Changes to a helical minibinder against an SRPBCC family protein

A tryptophan on a loop, at the head of a run of aromatic residues, is the most distinctive feature of this site on an SRPBCC family protein from Anaerolineae. The binder was a three-helix miniprotein of 76 residues. All structures and binding outcomes here were computed, and none was measured at the bench.

Target sequence: MPVAEHKVMINRSASDVYRFVADFGNNPKWQPPSVSLEKAGKVKIGDMVVGKQRILGQMRHVNADVVDISPNQKLIYTGVMGSYTFRTTYAFNFSGSGGTEVSMSTDVRIPWFYFFMRPFVMSGLKNQIVTSLENLKEYLEGRRDLAG

Starting binder: DIFDYLRRKLDELERRIGRDDDEFLRRFFRLARILLALIRRNAGDPEAAREILRLMERLGEIGERFERERRRRRRQ

Structure prediction before any mutation:
Amino acid sequence: MPVAEHKVMINRSASDVYRFVADFGNNPKWQPPSVSLEKAGKVKIGDMVVGKQRILGQMRHVNADVVDISPNQKLIYTGVMGSYTFRTTYAFNFSGSGGTEVSMSTDVRIPWFYFFMRPFVMSGLKNQIVTSLENLKEYLEGRRDLAG
Amino acid sequence: DIFDYLRRKLDELERRIGRDDDEFLRRFFRLARILLALIRRNAGDPEAAREILRLMERLGEIGERFERERRRRRRQ
Repeated sequence: MPVAEHKVMINRSASDVYRFVADFGNNPKWQPPSVSLEKAGKVKIGDMVVGKQRILGQMRHVNADVVDISPNQKLIYTGVMGSYTFRTTYAFNFSGSGGTEVSMSTDVRIPWFYFFMRPFVMSGLKNQIVTSLENLKEYLEGRRDLAG
Repeated sequence: DIFDYLRRKLDELERRIGRDDDEFLRRFFRLARILLALIRRNAGDPEAAREILRLMERLGEIGERFERERRRRRRQ
């Protein structure tokens, strides 16, 4: 089963999209209720992110560290959600047509003894990522003052 | 079919781990197959399917703890 991932094209510059996403104070504006990741302001490498994530219909505790940032290009955090170790990668790629391709992917390490849970966990995470990125696109494309 | 794939993977896991002829492991894999079949049968009822998945997750956690404890005892 591959990683949980989705991509959207957003008609905004990579700089604008990245700055919005990297400021976790914005999360309530676009993330669904099944995801609650908190950090005041713009994230930096080494920052701790805490919150909750719905997995199999239950909110599970999340504790993660921001491990990689390339401004306007990439944001990566890794940690635990419930019993699972995870890594989430955002990528922001400039489009030749003036927009930004935003991808979000999450991979989860499920203990070997019950690896059969992976497709169900990943399917739920995929649905959340799709909702998040589609909300992000709608929010940013609907706000004229963010377009520059 | 994802359920047939997962059942085959459960069979593979049992062959690798169950070689010690352990009663707990035999019951573990039997219950895991039953729960997987129940998830498939209840796919049209999302809440029921999620409850069965959570039971299967619990079973997996128990199995992992048991296997870690067995390995530790063998080293001692």

In the starting model, the binder's first helix lay along target Trp112, Phe113, Phe115, Phe116, Pro119 and Phe120, and its second helix touched Phe113. The third helix shared this greasy patch and reached beyond it to target Leu56, Gln58, Arg60, Ser83 and Tyr84. Each mutant was made from and compared with the current lead, initially this design.

M56I, in the binder's third helix, was predicted to bind worse. Isoleucine lay against target Phe116 and Met117 as methionine had, but contacts elsewhere with target Tyr114 and Phe115 disappeared. A flexible, unbranched side chain may fit this spot better than a shorter one that branches beside the backbone.

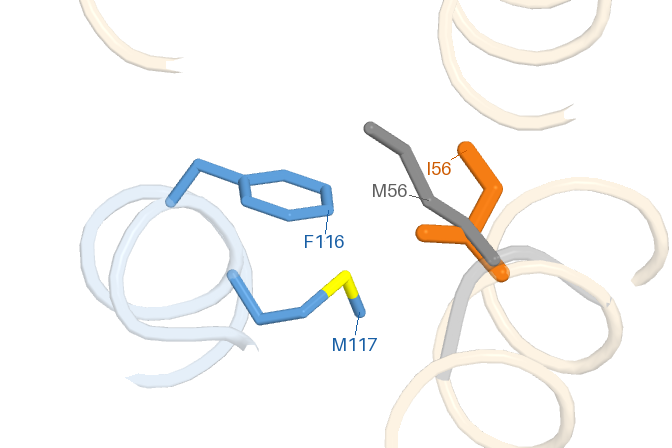
M56I beside target Phe116 and Met117, with the old side chain gray, the new one orange and target residues blue. The close-ups each come from a single predicted structure, whose polar contacts are dashed; a bond that most other predictions lack is treated as absent in the text.

L53F, a turn earlier in that helix, left predicted binding about the same and was not kept. Leucine had touched target Leu56, Met117 and Phe120, whereas the ring reached only Leu56 and Phe120. Nearby, binder Arg50 gained packing while binder Arg54 lost a hydrogen bond, so the gains and losses may have cancelled.

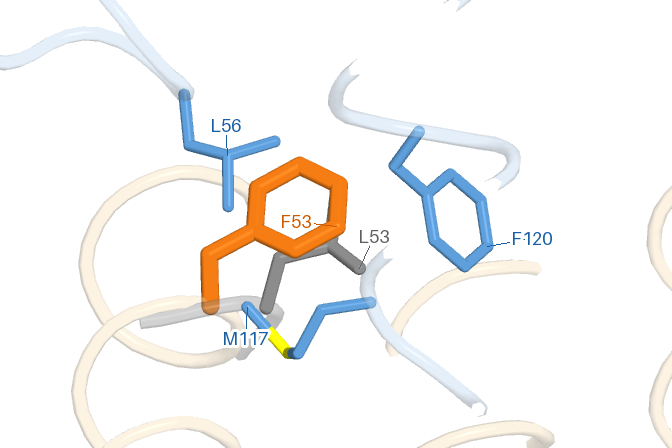
L53F with target Leu56, Met117 and Phe120.

I39V+R50K+E57N gave a predicted loss. In the binder's second helix, Val39 met target Phe120, which isoleucine had only grazed, while in the third, Lys50 gave up the arginine's contact with target Leu56. Binder Glu57 had formed a salt bridge with target Arg60 and a hydrogen bond to Tyr84, and the shorter, neutral asparagine made neither. That was a plausible cost, though the three changes could not be separated.

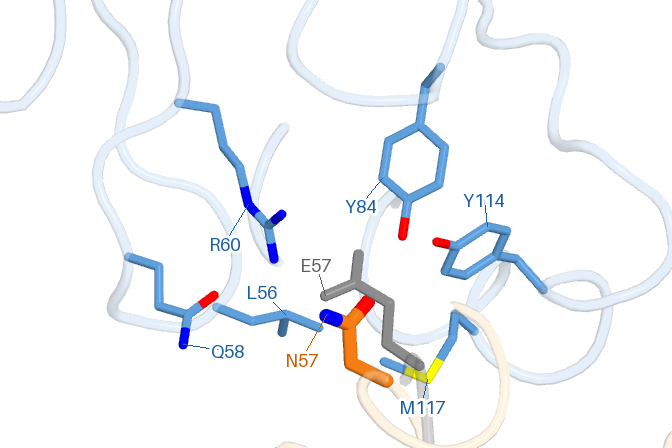
E57N among target residues including Gln58, Arg60 and Tyr84.

R54A, in the third helix, was neither favored nor disfavored by the calculation. Arginine had hydrogen-bonded to the backbone of target Leu56 and leaned on Gln58, and alanine made no lasting contact. Either those interactions were worth little, or new packing elsewhere against target Trp112 and Tyr114 made up for them.

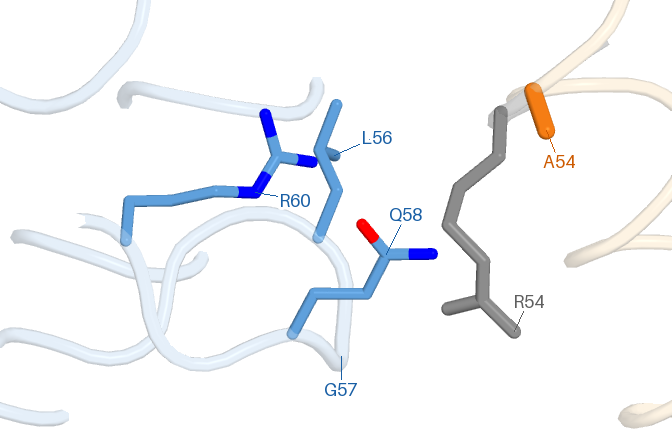
R54A near target Leu56, Gly57, Gln58 and Arg60.

R54T was expected to bind about as well as the current lead, which remained the starting design. Threonine also fell short of the target, its hydroxyl failing to replace the arginine's hydrogen bond. Together, the two substitutions suggested that binder Arg54 was dispensable in this pose.

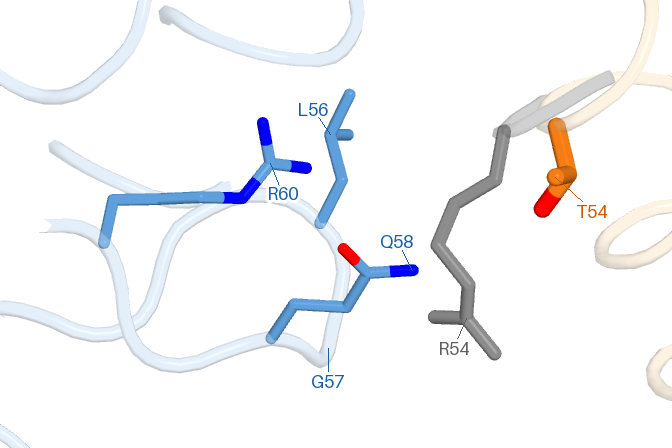
R54T near target Leu56, Gly57, Gln58 and Arg60.

F28H, in the second helix, brought a predicted gain and became the current lead. Histidine rested against target Phe113, as phenylalanine had. The difference appeared next door, where binder Phe29 now engaged target Trp112, Phe113 and Phe116. The smaller, more polar ring may have let this helix settle more snugly against the aromatic loop.

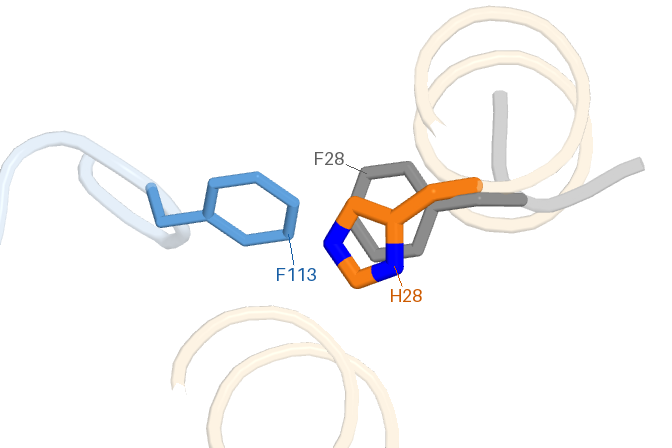
F28H beside target Phe113.

Y5E, in the first helix, was predicted to bind far worse and was dropped. Binder Tyr5 had made no consistent contact with the target, and the mutant could not be placed on the target with confidence. The contacts therefore offered no explanation.

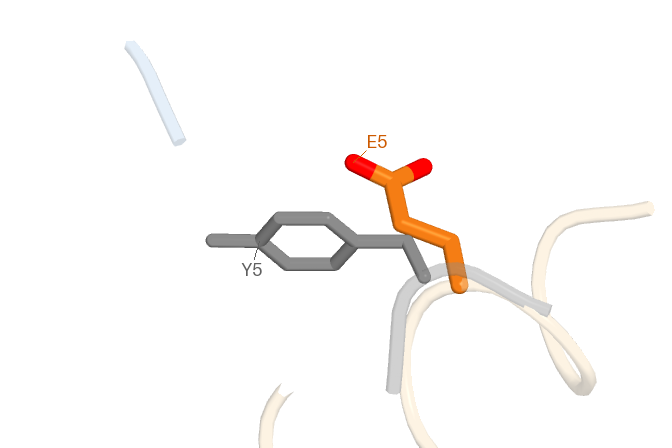
Y5E, with no target residue close enough to be drawn.

L53F+E57L+R74A, all in the third helix, produced a large predicted gain and became the current lead, with His28 carried along. Binder Phe53 sat against target Met117 and Phe120, giving up the leucine's contact with target Leu56. Binder Leu57 kept the glutamate's packing against target Leu56 and Met117 but shed its bonds to Arg60 and Tyr84. Binder position 74 stayed out of the interface.

The whole pose shifted as well. The first helix lost contacts with target Phe116, Pro119 and Phe120, while in the second, binder Leu25 and His28 reached target Trp112 and binder Leu36 reached target Phe116. Burying a carboxylate means stripping away its water, a cost that a salt bridge does not always repay, so leucine may have suited these greasy neighbors better. L53F alone had been neutral in the starting design, however, and no single change could be credited.

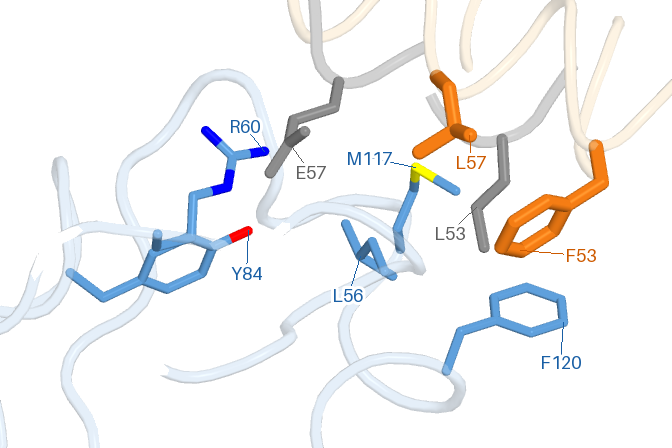
E57L and L53F with target Leu56, Arg60, Tyr84, Met117 and Phe120.

I2E+Y5E+I39Y made no appreciable difference to predicted binding and was not kept. Binder positions 2 and 5 had no stable target contact before or after, and Tyr39 took over the isoleucine's contact with target Phe120. Y5E, so costly earlier, was thus tolerated here. Perhaps the shifted pose depended less on the first helix, although the accompanying changes could also have compensated.

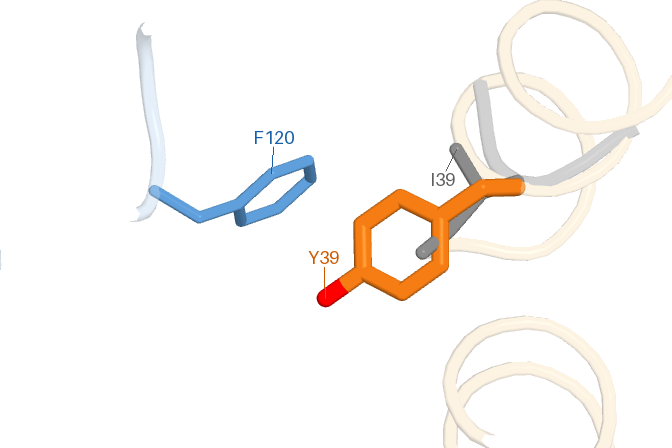
I39Y beside target Phe120.

I39Y alone also came out level with the current lead in the calculation. Tyrosine again met target Phe120, while binder Leu36 lost touch with target Phe116. There seemed to be room for a ring at binder position 39, but no advantage in having one.

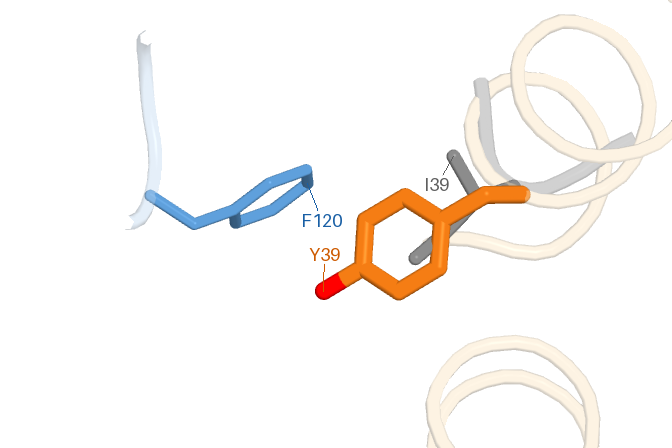
I39Y with target Phe120.

F3P+K9A+I39Y yielded neither a predicted gain nor a loss. Binder positions 3 and 9 were off the interface in both designs, Tyr39 lay against target Phe120, and binder Glu64 added a hydrogen bond to target Ser83. Proline is usually easiest to accommodate in a helix's first turn, which may explain why it was tolerated here.

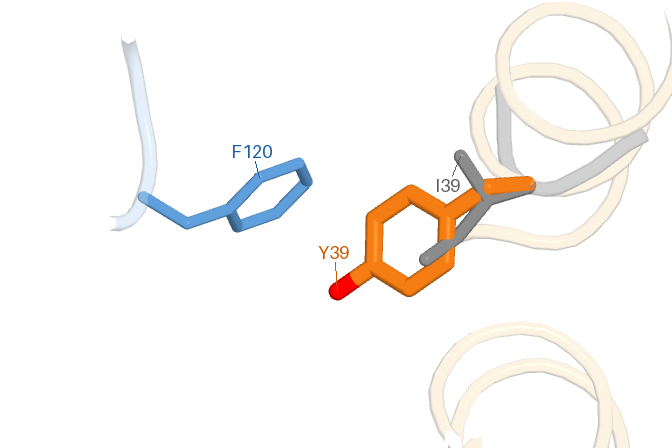
I39Y next to target Phe120.

L25K, in the second helix, was predicted to bind much like the current lead. Lysine lay against target Trp112 as leucine had, presumably because its methylene chain can cover an indole ring while its charged tip stays in water. Binder His28 gained contact with target Phe116 and binder Glu64 bonded to target Ser83, without evident benefit.

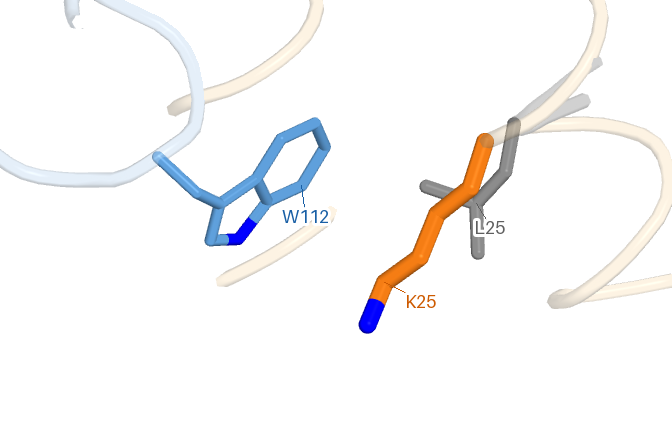
L25K beside target Trp112.

With L25K+R33A+I39Y, all in the second helix, computed binding was essentially unchanged. Binder Lys25 and Tyr39 maintained the contacts with target Trp112 and Phe120, respectively, and neither arginine nor alanine at position 33 held on to the target. Binder Phe24 also reached target Trp112, another added contact that brought no predicted gain.

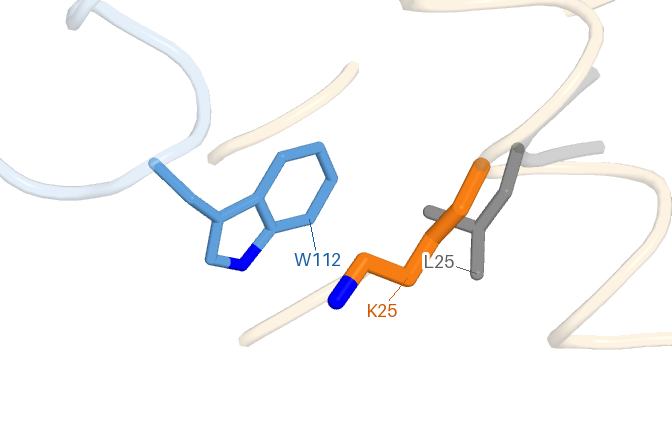
L25K with target Trp112.

The calculation was indifferent to L25K+F29P+I39Y. Binder Lys25 and Tyr39 behaved as before, but Pro29 abandoned the phenylalanine's contact with target Trp112, and binder Leu36 came off target Phe116. The tolerance was surprising, since proline within a helix removes a backbone hydrogen bond. Binder Phe24, newly against target Trp112, may have compensated.

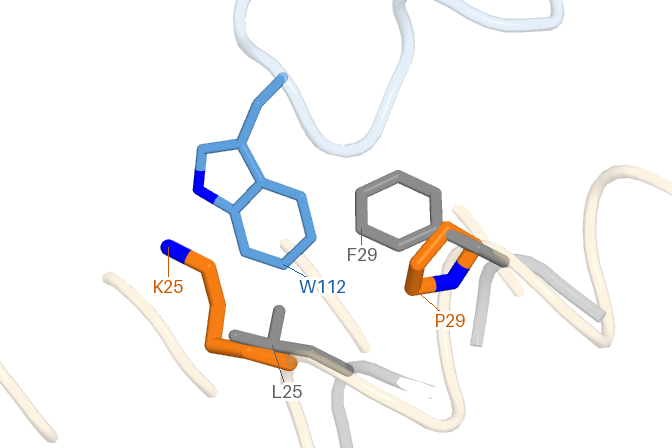
L25K and F29P with target Trp112.

L25K+R65E+R75A was expected to be neither a stronger nor a weaker binder, so the current lead still kept its Leu25 and Ile39. Lysine again covered target Trp112, while binder Ile39 slipped off target Phe120. Positions 65 and 75 in the binder's third helix had no persistent partner on the target, which probably explains why reversing one charge and removing another mattered little.

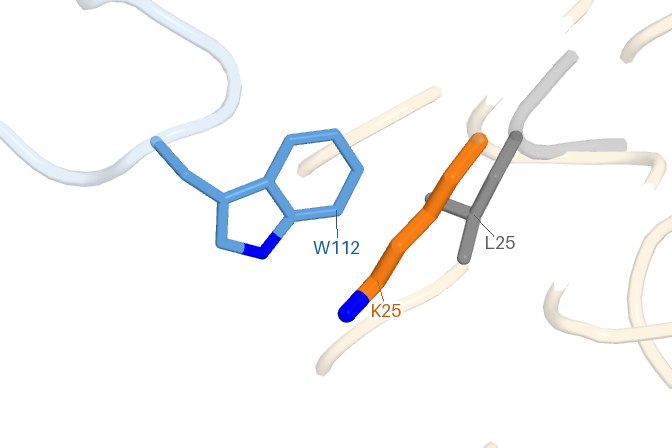
L25K next to target Trp112.

E64G, in the third helix, was strongly disfavored by the calculation. Glutamate had lain against target Phe113, which glycine hardly reached, and the hydrogen bond from binder Glu61 to target Gln58 vanished too. Glycine both removes a packing surface and tends to loosen a helix, and either effect could have contributed.

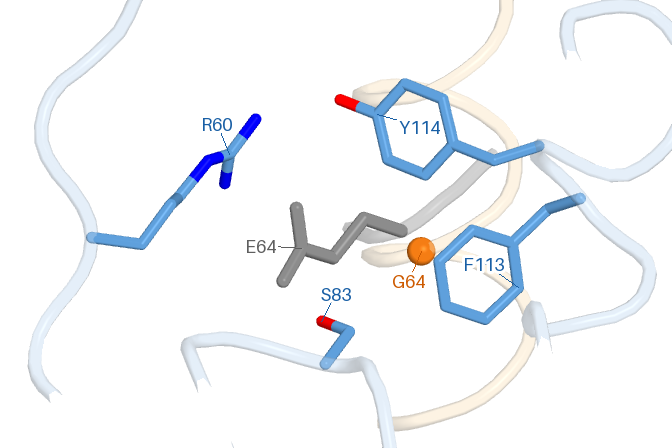
E64G with target Arg60, Ser83, Phe113 and Tyr114.

L36Y+F53I+G60I was expected to be a far weaker binder. In the current lead, Leu36 touched target Phe116, Phe53 touched target Met117 and Phe120, and Gly60 just brushed target Phe113, Tyr114 and Phe116. No reliable binding arrangement emerged for the mutant. Added bulk at binder position 36 or 60 may have crowded the aromatic loop, or isoleucine may have fitted poorly at 53, but none of these was tested alone.

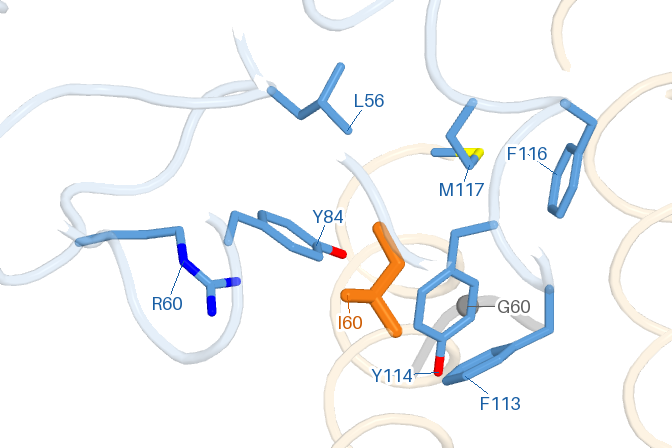
G60I among target residues including Phe113, Tyr114, Phe116 and Met117.

The best design overall was the starting binder with F28H+L53F+E57L+R74A. It was predicted to bind far better than the start, and its interface was modelled with confidence.

Final binder: DIFDYLRRKLDELERRIGRDDDEFLRRHFRLARILLALIRRNAGDPEAAREIFRLMLRLGEIGERFERERRRRARQ

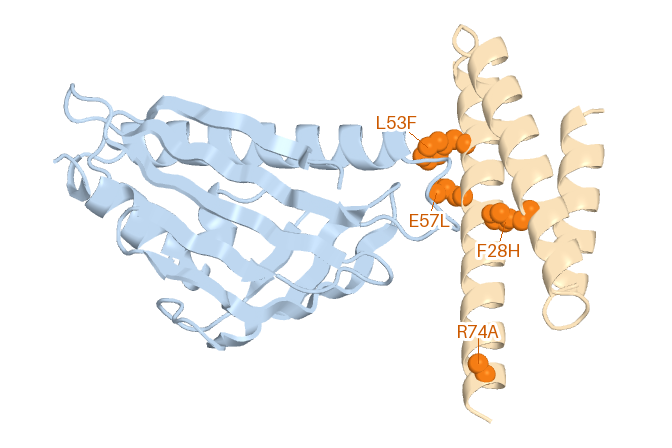
The final complex, with the target pale blue, the binder pale orange and the side chains that differ from the start as orange spheres.

Against this target, the predictions favored a mostly hydrophobic face formed by the binder's second and third helices. Binder Leu25, His28, Phe29, Phe66 and Glu67 gathered around target Trp112, with Glu67 supplying a hydrogen bond, while binder His28, Glu64 and Glu67 lay against target Phe113. Binder Ala32, Leu36, Met56 and Leu59 surrounded target Phe116. Binder Ile39, Phe53, Met56 and Leu57 between them covered target Leu56, Met117 and Phe120, and binder Glu61 hydrogen-bonded to target Gln58.

On the binder, the calculation preferred histidine to phenylalanine at 28, methionine to isoleucine at 56, and glutamate to glycine at 64. It favored an aromatic ring at 53 and leucine at 57 as a set with Ala74, even at the price of a salt bridge. Lysine at 25, tyrosine at 39 and most changes away from the interface were tolerated, as were small residues at 54 in the starting pose. The predictions argued against the combination that put a short polar residue at 57, and against added bulk at 36 and 60 together with isoleucine at 53. They also advised caution with glutamate at 5, whose effect depended on the rest of the design.